Engineer: The binder covers a mostly helical surface near the N-terminus of a restriction endonuclease from a Flavobacteriaceae bacterium, along with an adjoining loop.

The target sequence: MSSKSKNKGKSWERDVCMFLSELYNDSFIRVPNSGAYTGGKNEFRKEYLTDEQVKLSRGDIIPPQKFVNFVAECKNYADFPFHQLVSTGRVALLDSWIEQVEADSEEKDTWLLFIKITRKGTFVLYPVSNGLHSLARGVRYKEYWFCEMQYFFREYKDTCERQWTYSL

The starting 71-residue minibinder: MIRVYKTGGDDDEELPNRPSIEIPEENVVKKSLIDQEEYDGKTYDVYSITAKVEDELVPFYLLEEVEEVEE

The predicted pose of the binder on its target:
């Protein structure tokens, strides 16, 4: 993987962490990649994360301790095949991303897939099963909804916060 | 004065190489830890900050070097 490709992935994850941290007034922290997993001399996990935050570290983002049902995956891609959404209704790339985030998640979790498409925008994909209602500016993809990121949180900031915090 | 880094724009650059400015520390409204990265052999905590700039709240990144614990 080129260093530019690697930096794009990290940059998007960091941008999502910034967005969520600002929105919820708390720290959402990027999960280190495999290189950072070796821990190094700083043992980042131990110095700055509670034991509960470490246990909650699934997917790409470590949420605040109170958000026990939070899971997120972040994807940054240049050549997203938008035409396949309209023509066949099947996008293999999107299916693989969904498989990944579902593999990271348990039934109790409210997961989100954060997607940045170079020079086209930022988006959130989420499952219909979350009980989040369809948004007027969203599109359906199989058993999921897909909409612009800022619009999603404008509408569902409080709902997501409740679902991440509690199991009903 | 603290040095803060632009968000957005060219996502390919490492944070220390991005455009940066200096702002008064008192202009910072919020500061949240969001990452830790190594640059040039040194480890930095990465913060998301919100700062007042010309009557607007503007996001930046802030880097603080982590002091190593002596063995």
């Amino acid at each position: 993987m080129s260093s530019k490709s690697k930096n794009k992935g990290k940059s998007w994850e960091r941008d999502v962490c910034m967005f969520l941290s600002e929105l919820y007034n708390d720290s959402f922290i990027r999960v280190p990649n495999s290189g950072a997993y070796t821990g190094g001399k700083n043992e980042f996990r131990k110095e700055y994360l509670t034991d509960e935050q470490v246990k909650l570290s699934r997917g790409d983002i470590i949420p605040p301790q109170k958000f026990v049902n939070f899971v997120a995956e972040c994807k940054n891609y240049a050549d997203f095949p938008f035409h396949q959404l309209v023509s066949t209704g099947r996008v293999a790339l999107l299916d693989s991303w969904i498989e990944q985030v579902e593999a990271d998640s348990e039934e109790k979790d409210t997961w989100l897939l954060f997607i940045k498409i170079t020079r086209k925008g930022t988006f959130v994909l989420y499952p219909v099963s979350n009980g989040l209602h369809s948004l007027a500016r969203g599109v359906r993809y199989k058993e999921y909804w897909f909409c612009e990121m800022q619009y999603f949180f404008r509408e569902y900031k409080d709902t997501c916060e409740r679902q991440w915090t509690y199991s009903l | 004065m603290i040095r803060v880094y632009k968000t957005g724009g060219d996502d390919d650059e490492e944070l220390p190489n991005r455009p940066s400015i200096e702002i008064p520390e008192e202009n910072v409204v919020k500061k949240s830890l969001i990452d830790q990265e190594e640059y040039d052999g040194k480890t930095y905590d990465v913060y998301s900050i919100t700062a007042k700039v010309e009557d607007e709240l503007v996001p930046f990144y802030l880097l603080e070097e982590v002091e190593e614990v002596e063995e």

Analyst: All structures and binding outcomes here are computed, not measured. The binder lays a loop and three strands across a surface that mixes basic residues, including Lys10, Arg14 and Arg30, with acidic Asp15 and Glu22 and hydrophobic Met18.

Engineer: The first trial changes binder Leu15 to Val and Tyr61 to Phe. Both rest against target Arg14, and the tyrosine also contacts Met18 and hydrogen-bonds to Asp15.

Analyst: Predicted affinity holds level, so the start remains the running best. Both replacements keep their packing, though the pose shifts and the Asp15 bond goes. The hydroxyl seems dispensable here.

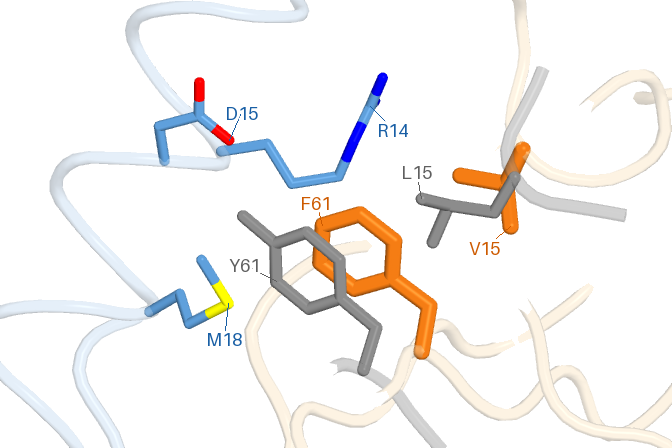
Binder Tyr61 to Phe and Leu15 to Val by target Arg14, Asp15 and Met18, with old side chains gray, new ones orange and target residues blue. The close-ups each come from a single predicted structure, whose polar contacts are dashed; the discussion ignores those that don't recur across predictions.

Engineer: What about Leu33 to Glu with Tyr61 to Arg? Leu33, in strand 3, lies against target Tyr48 and bonds through its backbone to Ser27.

Analyst: Predicted binding is far weaker, and no reliable arrangement emerges. Putting charges at two packing sites is a plausible cause, though their shares can't be separated.

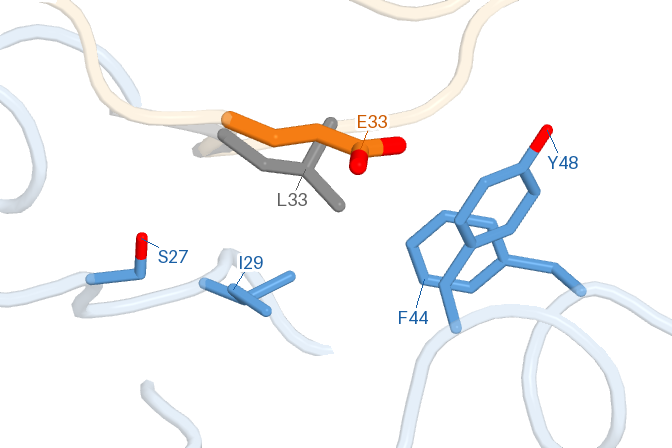
Binder Leu33 to Glu, overlaid on the earlier pose, near target Ser27, Phe44 and Tyr48.

Engineer: And Leu15 to Pro with Tyr61 to Trp, the same pair that meets target Arg14?

Analyst: Predicted affinity falls steeply. Proline makes no lasting contact, and tryptophan keeps target Arg14 but loses Met18 and Asp15. The larger ring may fit badly, or proline may distort the loop.

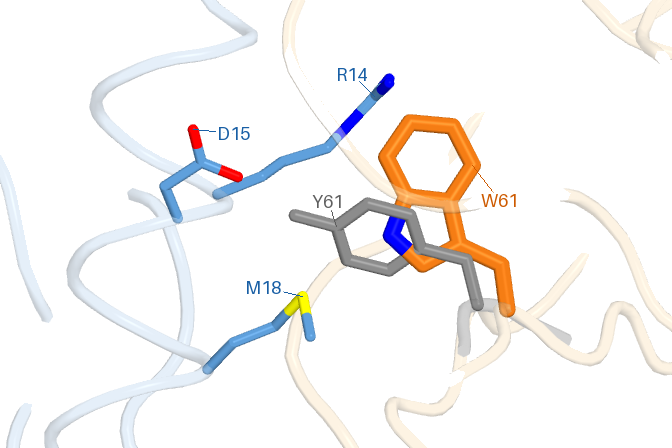
Binder Tyr61 to Trp beside target Arg14, Asp15 and Met18.

Engineer: Next are Asp11 to Glu and Val46 to Ile. Loop residue Asp11 touches target Ser11 and forms a salt bridge with Lys116, close to acidic Asp15. Val46 only grazes Arg14.

Analyst: Predicted affinity rises, and both enter the running best. Glu11 keeps the bridge and reaches target Lys8 and Asn76, while Ile46 settles against Arg14. Each gains a carbon, and either's extra reach could explain the result.

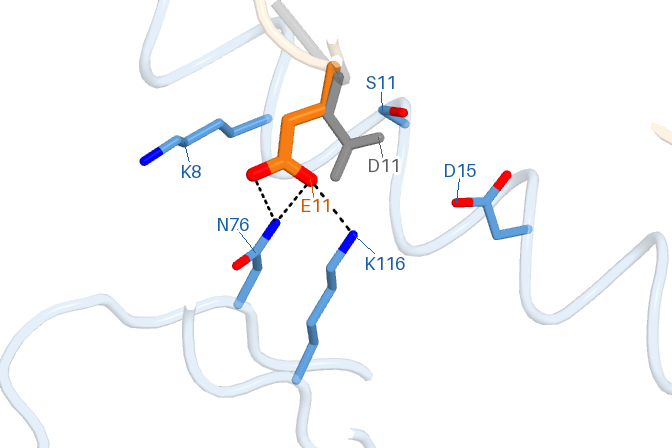
Binder Asp11 to Glu among target Lys8, Ser11, Asp15, Asn76 and Lys116.

Engineer: Then Glu37 to Lys with Tyr47 to Phe? Glu37, in strand 3, pairs with target Lys10, Arg14 and Arg30. Tyr47 has no consistent partner.

Analyst: This is a much poorer predicted binder. Lys37 hydrogen-bonds to target Asn7 but puts positive charge near Arg14. Losing the salt bridges probably outweighs Phe47's new packing against target Phe44 and Tyr48.

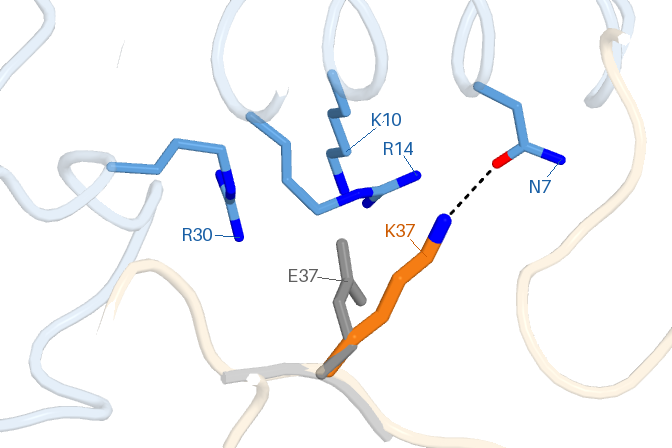
Binder Glu37 to Lys near target Asn7, Lys10, Arg14 and Arg30.

Engineer: How do Leu33 to Phe and Asp35 to Asn fare? The leucine contacts target Ser27 and Tyr48, and the aspartate bridges Arg14 and Arg30.

Analyst: They are predicted to be severely damaging, leaving the binder's placement uncertain. Asparagine cannot form salt bridges, and phenylalanine may be too bulky. Either could be responsible.

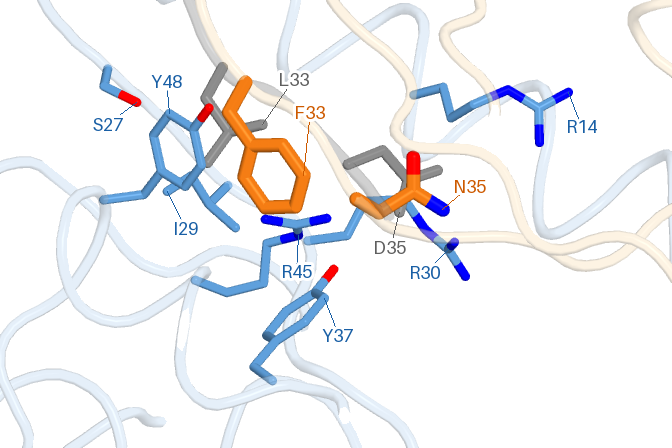
Binder Leu33 to Phe and Asp35 to Asn, with target Arg14, Ser27, Arg30 and Tyr48.

Engineer: Consider Glu11 to Tyr, Glu37 to Trp and Tyr61 to Met. The glutamates engage target Lys116 and the basic cluster around Arg14, respectively, while Tyr61 spans Arg14, Asp15 and Met18.

Analyst: Predicted affinity drops sharply. The pose moves, Tyr11 loses steady contact and Trp37 merely brushes target Arg14, although Met61 still packs. Stripping acids from a basic surface is a likely contributor.

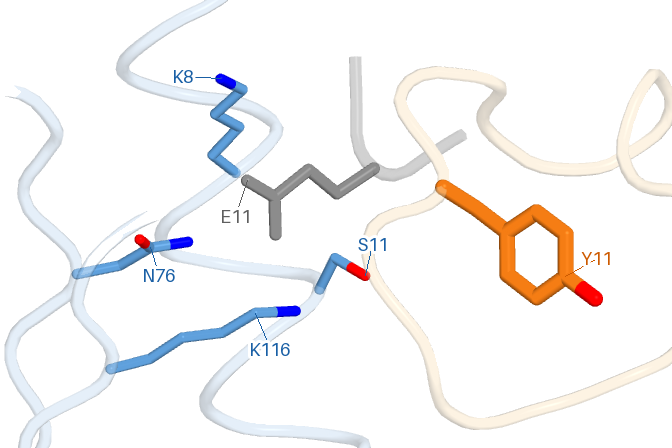
Binder Glu11 to Tyr near target Lys8, Ser11, Asn76 and Lys116.

Engineer: What of Glu37 to Asp, Ser48 to Ala and Pro59 to Gln? Glu37 has its salt bridges, and the others, in strands 4 and 5, lie against target Met18.

Analyst: Predicted binding is stronger, so all three join the running best. Asp37 still pairs with target Lys10 and Arg14, though not Arg30, and Ala48 and Gln59 stay on Met18. Alanine may suit that nonpolar neighbor, and removing proline may help the strand, but no replacement is isolated.

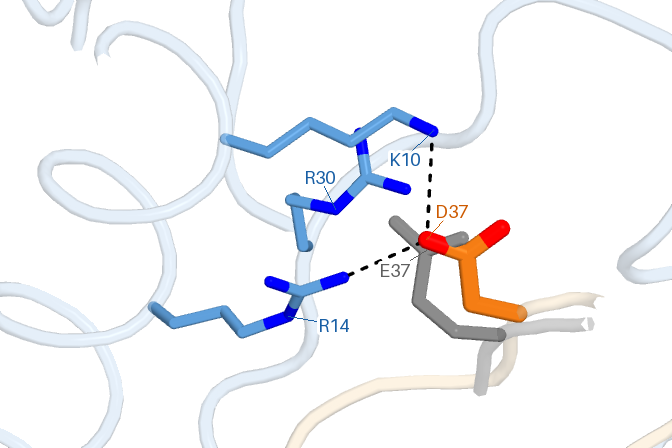
Binder Glu37 to Asp facing target Lys10, Arg14 and Arg30.

Engineer: Now Lys30 to Asn and Ser32 to Glu, in strand 3. The lysine forms a salt bridge with target Glu22, and the serine skims Ser21, Asp26 and Ser27.

Analyst: Predicted affinity falls a long way, with no dependable pose. The pair removes a positive charge and adds a negative one near target Glu22 and Asp26, which suggests repulsion.

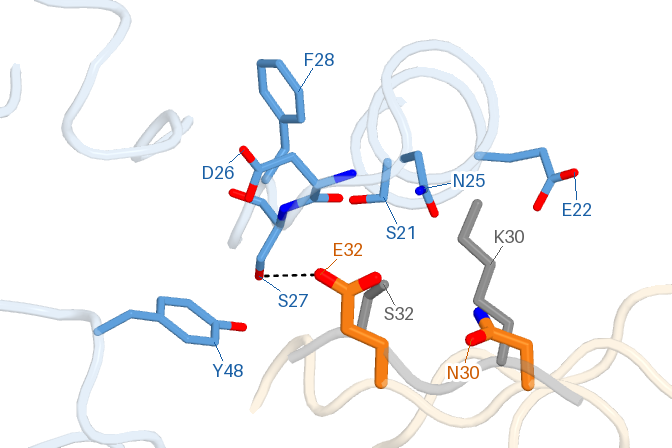
Binder Ser32 to Glu and Lys30 to Asn by target Ser21, Glu22, Asp26 and Ser27.

Engineer: And Asp12 to Gly, Glu14 to Ser and Phe60 to His? Asp12 rests on target Lys4 and bonds through its backbone to Asn7. Glu14 hardly reaches Asn7, and Phe60 hardly reaches Met18.

Analyst: They are predicted to be tolerated, without displacing the running best. Gly12 loses target Lys4 but keeps the backbone bond, which needs no side chain. The other two remain marginal.

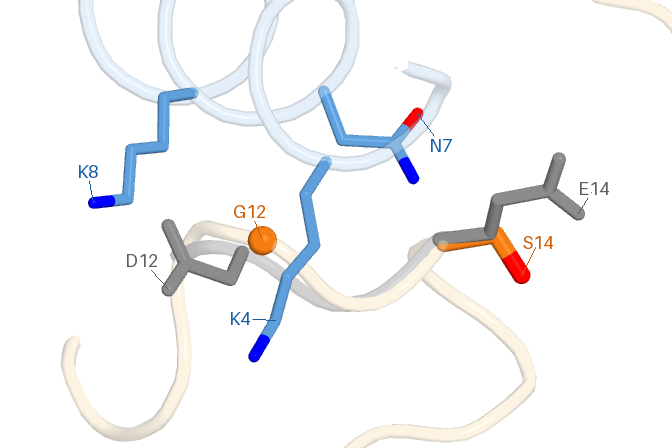
Binder Asp12 to Gly and Glu14 to Ser near target Lys4, Asn7 and Lys8.

Engineer: Take Glu11 to Arg, Asp12 to Tyr and Val66 to Ala. These currently contact target Lys8, Ser11 and Lys116; Lys4 and Asn7; and Phe44, respectively.

Analyst: Predicted binding is about the same, and nothing carries forward. Arg11 loses the salt bridge and Ala66 loses contact, but Tyr12 packs against target Lys4 and Lys8, and binder Gly9's backbone bonds to Lys116. The loop seems able to compensate.

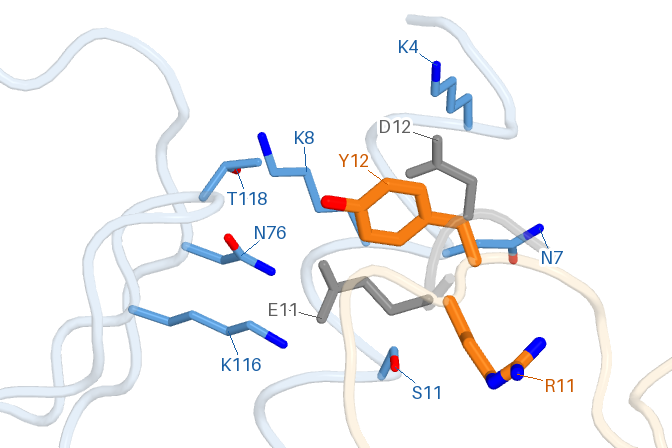
Binder Glu11 to Arg and Asp12 to Tyr among target Lys4, Lys8, Ser11 and Lys116.

Engineer: What about Thr7 to Asn and Gln59 to Glu, both touching target Met18?

Analyst: Predicted affinity barely moves, so the running best stands. Both retain Met18. Glu59 also meets target Glu22, where added packing may offset the like charges.

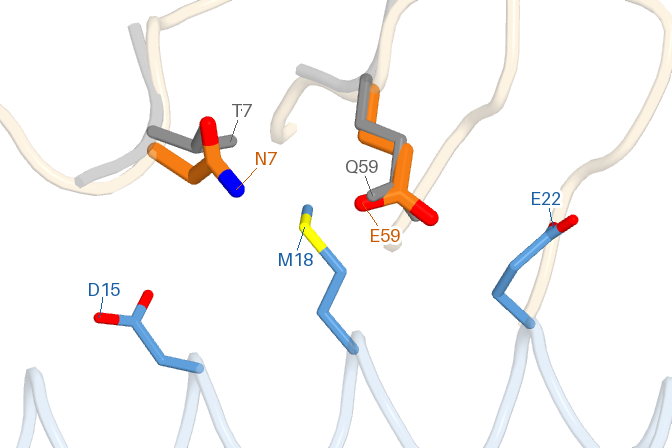
Binder Gln59 to Glu and Thr7 to Asn around target Asp15, Met18 and Glu22.

Engineer: Then Glu11 to Met, Gln36 to Ile and Tyr47 to Met? Glu11 bridges target Lys116, Gln36 hydrogen-bonds to Arg45, and Tyr47 grazes Tyr48.

Analyst: It is a comparable predicted binder and isn't kept. Met11 makes only glancing contacts, Met47 none that last, and Ile36 packs against target Tyr37. New backbone bonds from binder Gly8 and Gly9 may cover the losses. Position 11 apparently can do without an acid.

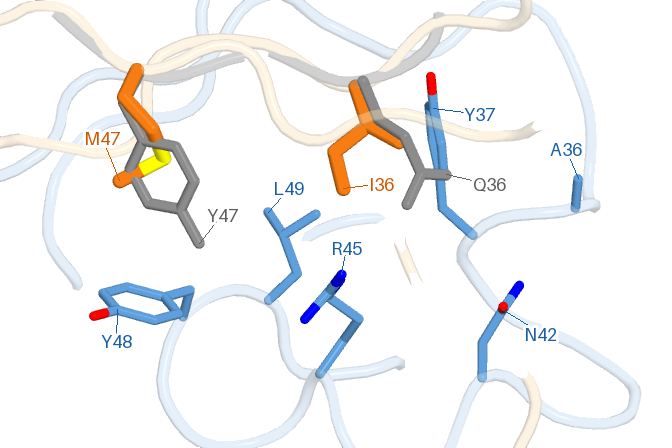
Binder Gln36 to Ile and Tyr47 to Met near target Tyr37, Arg45 and Tyr48.

Engineer: How about Glu14 to Leu, Ala48 to Leu and Phe60 to Leu? Ala48 sits against target Met18, while the others have only faint contact with Asn7 and Met18.

Analyst: Predicted binding is much weaker. Leu48 still meets target Met18, Leu14 stays peripheral and Leu60 loses touch. The contacts don't clearly explain it. Crowding at 48 is plausible, since 14 and 60 accept other replacements.

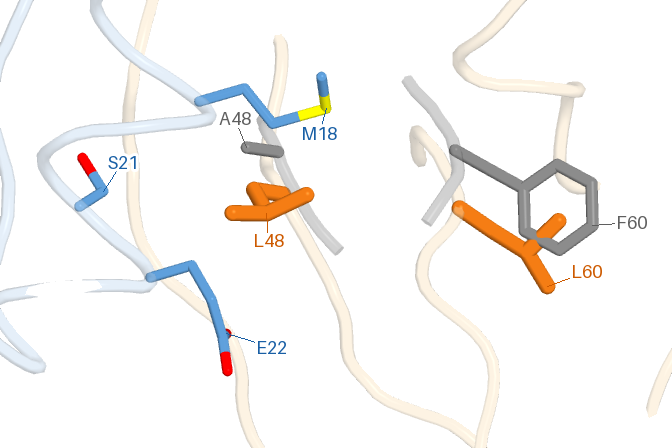
Binder Ala48 to Leu and Phe60 to Leu by target Met18, Ser21 and Glu22.

Engineer: Next, Ser32 to Phe and Glu54 to Asp. Ser32 lightly touches target Ser21, Asp26 and Ser27, and loop residue Glu54 has no steady partner.

Analyst: The pair is predicted to be advantageous and becomes part of the running best. Phe32 lies against target Ser21, Asn25 and Asp26, while Asp54 stays out of contact. The ring probably helps by covering surface that serine hardly reaches, without adding charge, though it isn't tried alone.

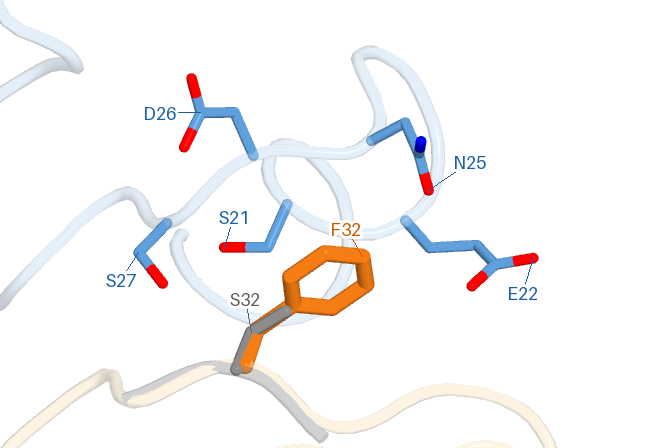
Binder Ser32 to Phe against target Ser21, Asn25, Asp26 and Ser27.

Engineer: And Asp12 to Tyr, Tyr47 to Met and Phe60 to Tyr? Asp12 contacts target Lys4 and Asn7, while the others just skim Tyr48 and Met18.

Analyst: Predicted affinity is essentially unchanged, as is the running best. Tyr12 takes up target Lys8, Ser11 and Asn76, while binder Glu11 gives up Lys8, Asn76 and Lys116, which looks like an even trade. Met47 and Tyr60 make little or no contact.

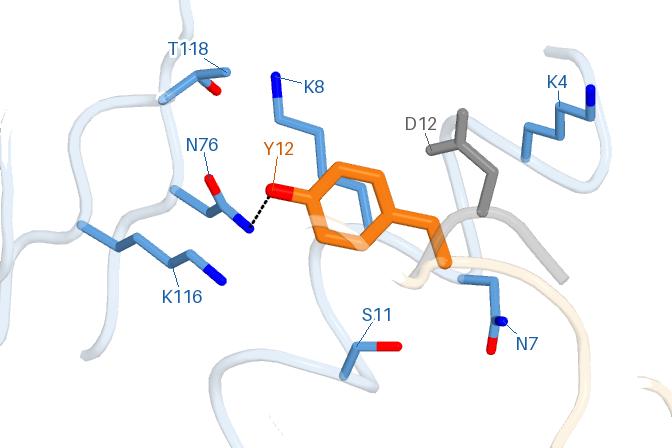
Binder Asp12 to Tyr among target Asn7, Lys8, Ser11 and Asn76.

Engineer: What of Leu15 to Arg with Tyr61 to Asp? Leu15 now only grazes target Arg14, while Tyr61 packs against Arg14 and Met18 and hydrogen-bonds to Arg14's backbone and to Asp15.

Analyst: Predicted affinity falls heavily. Arg15 brings like charge near target Arg14, and Asp61 scarcely reaches Met18. Repulsion and the loss of the ring's packing may both contribute.

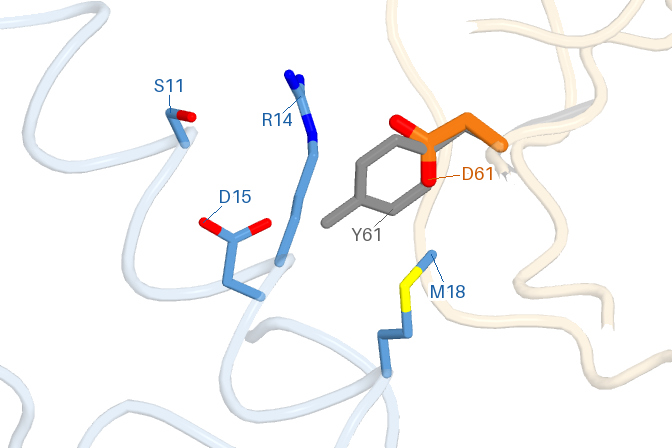
Binder Tyr61 to Asp near target Arg14, Asp15 and Met18.

Engineer: Which design comes out best overall?

Analyst: The one combining Asp11 to Glu, Ser32 to Phe, Glu37 to Asp, Val46 to Ile, Ser48 to Ala, Glu54 to Asp and Pro59 to Gln. It is a far better predicted binder than the start, with a confidently modelled interface.

Its sequence: MIRVYKTGGDEDEELPNRPSIEIPEENVVKKFLIDQDEYDGKTYDIYAITAKVDDELVQFYLLEEVEEVEE

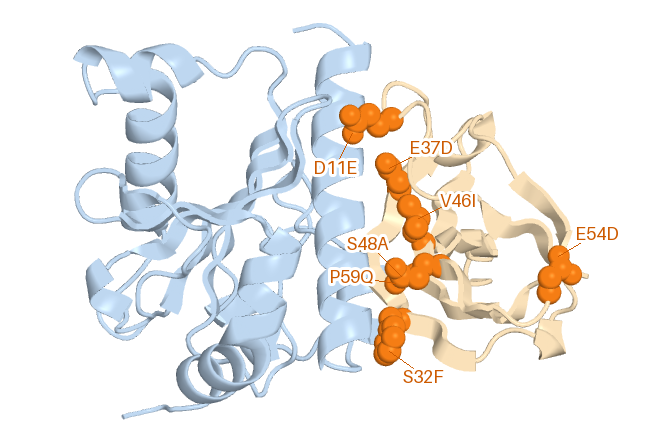
The final complex, with the target pale blue, the binder pale orange and side chains that differ from the start as orange spheres.

Engineer: So what does this target want from a binder?

Analyst: With the caution that every trial combines replacements, the predictions favor a well-matched strand 3. That means acids at binder positions 35 and 37 facing target Lys10, Arg14 and Arg30, leucine at 33 against Tyr48, and Ile34 pairing backbones with Arg30. Toward target Glu22 and Asp26, they favor lysine at 30 and an uncharged ring at 32.

Around target Arg14 and Met18, they favor isoleucine at binder position 46, a small side chain at 48, and tyrosine or phenylalanine at 61. Positions 11 and 12 accept varied chemistry. The things to avoid are positive charge beside target Arg14, an acid at binder position 32, charges at 33 or 61, and extra bulk at 33, 37, 48 or 61.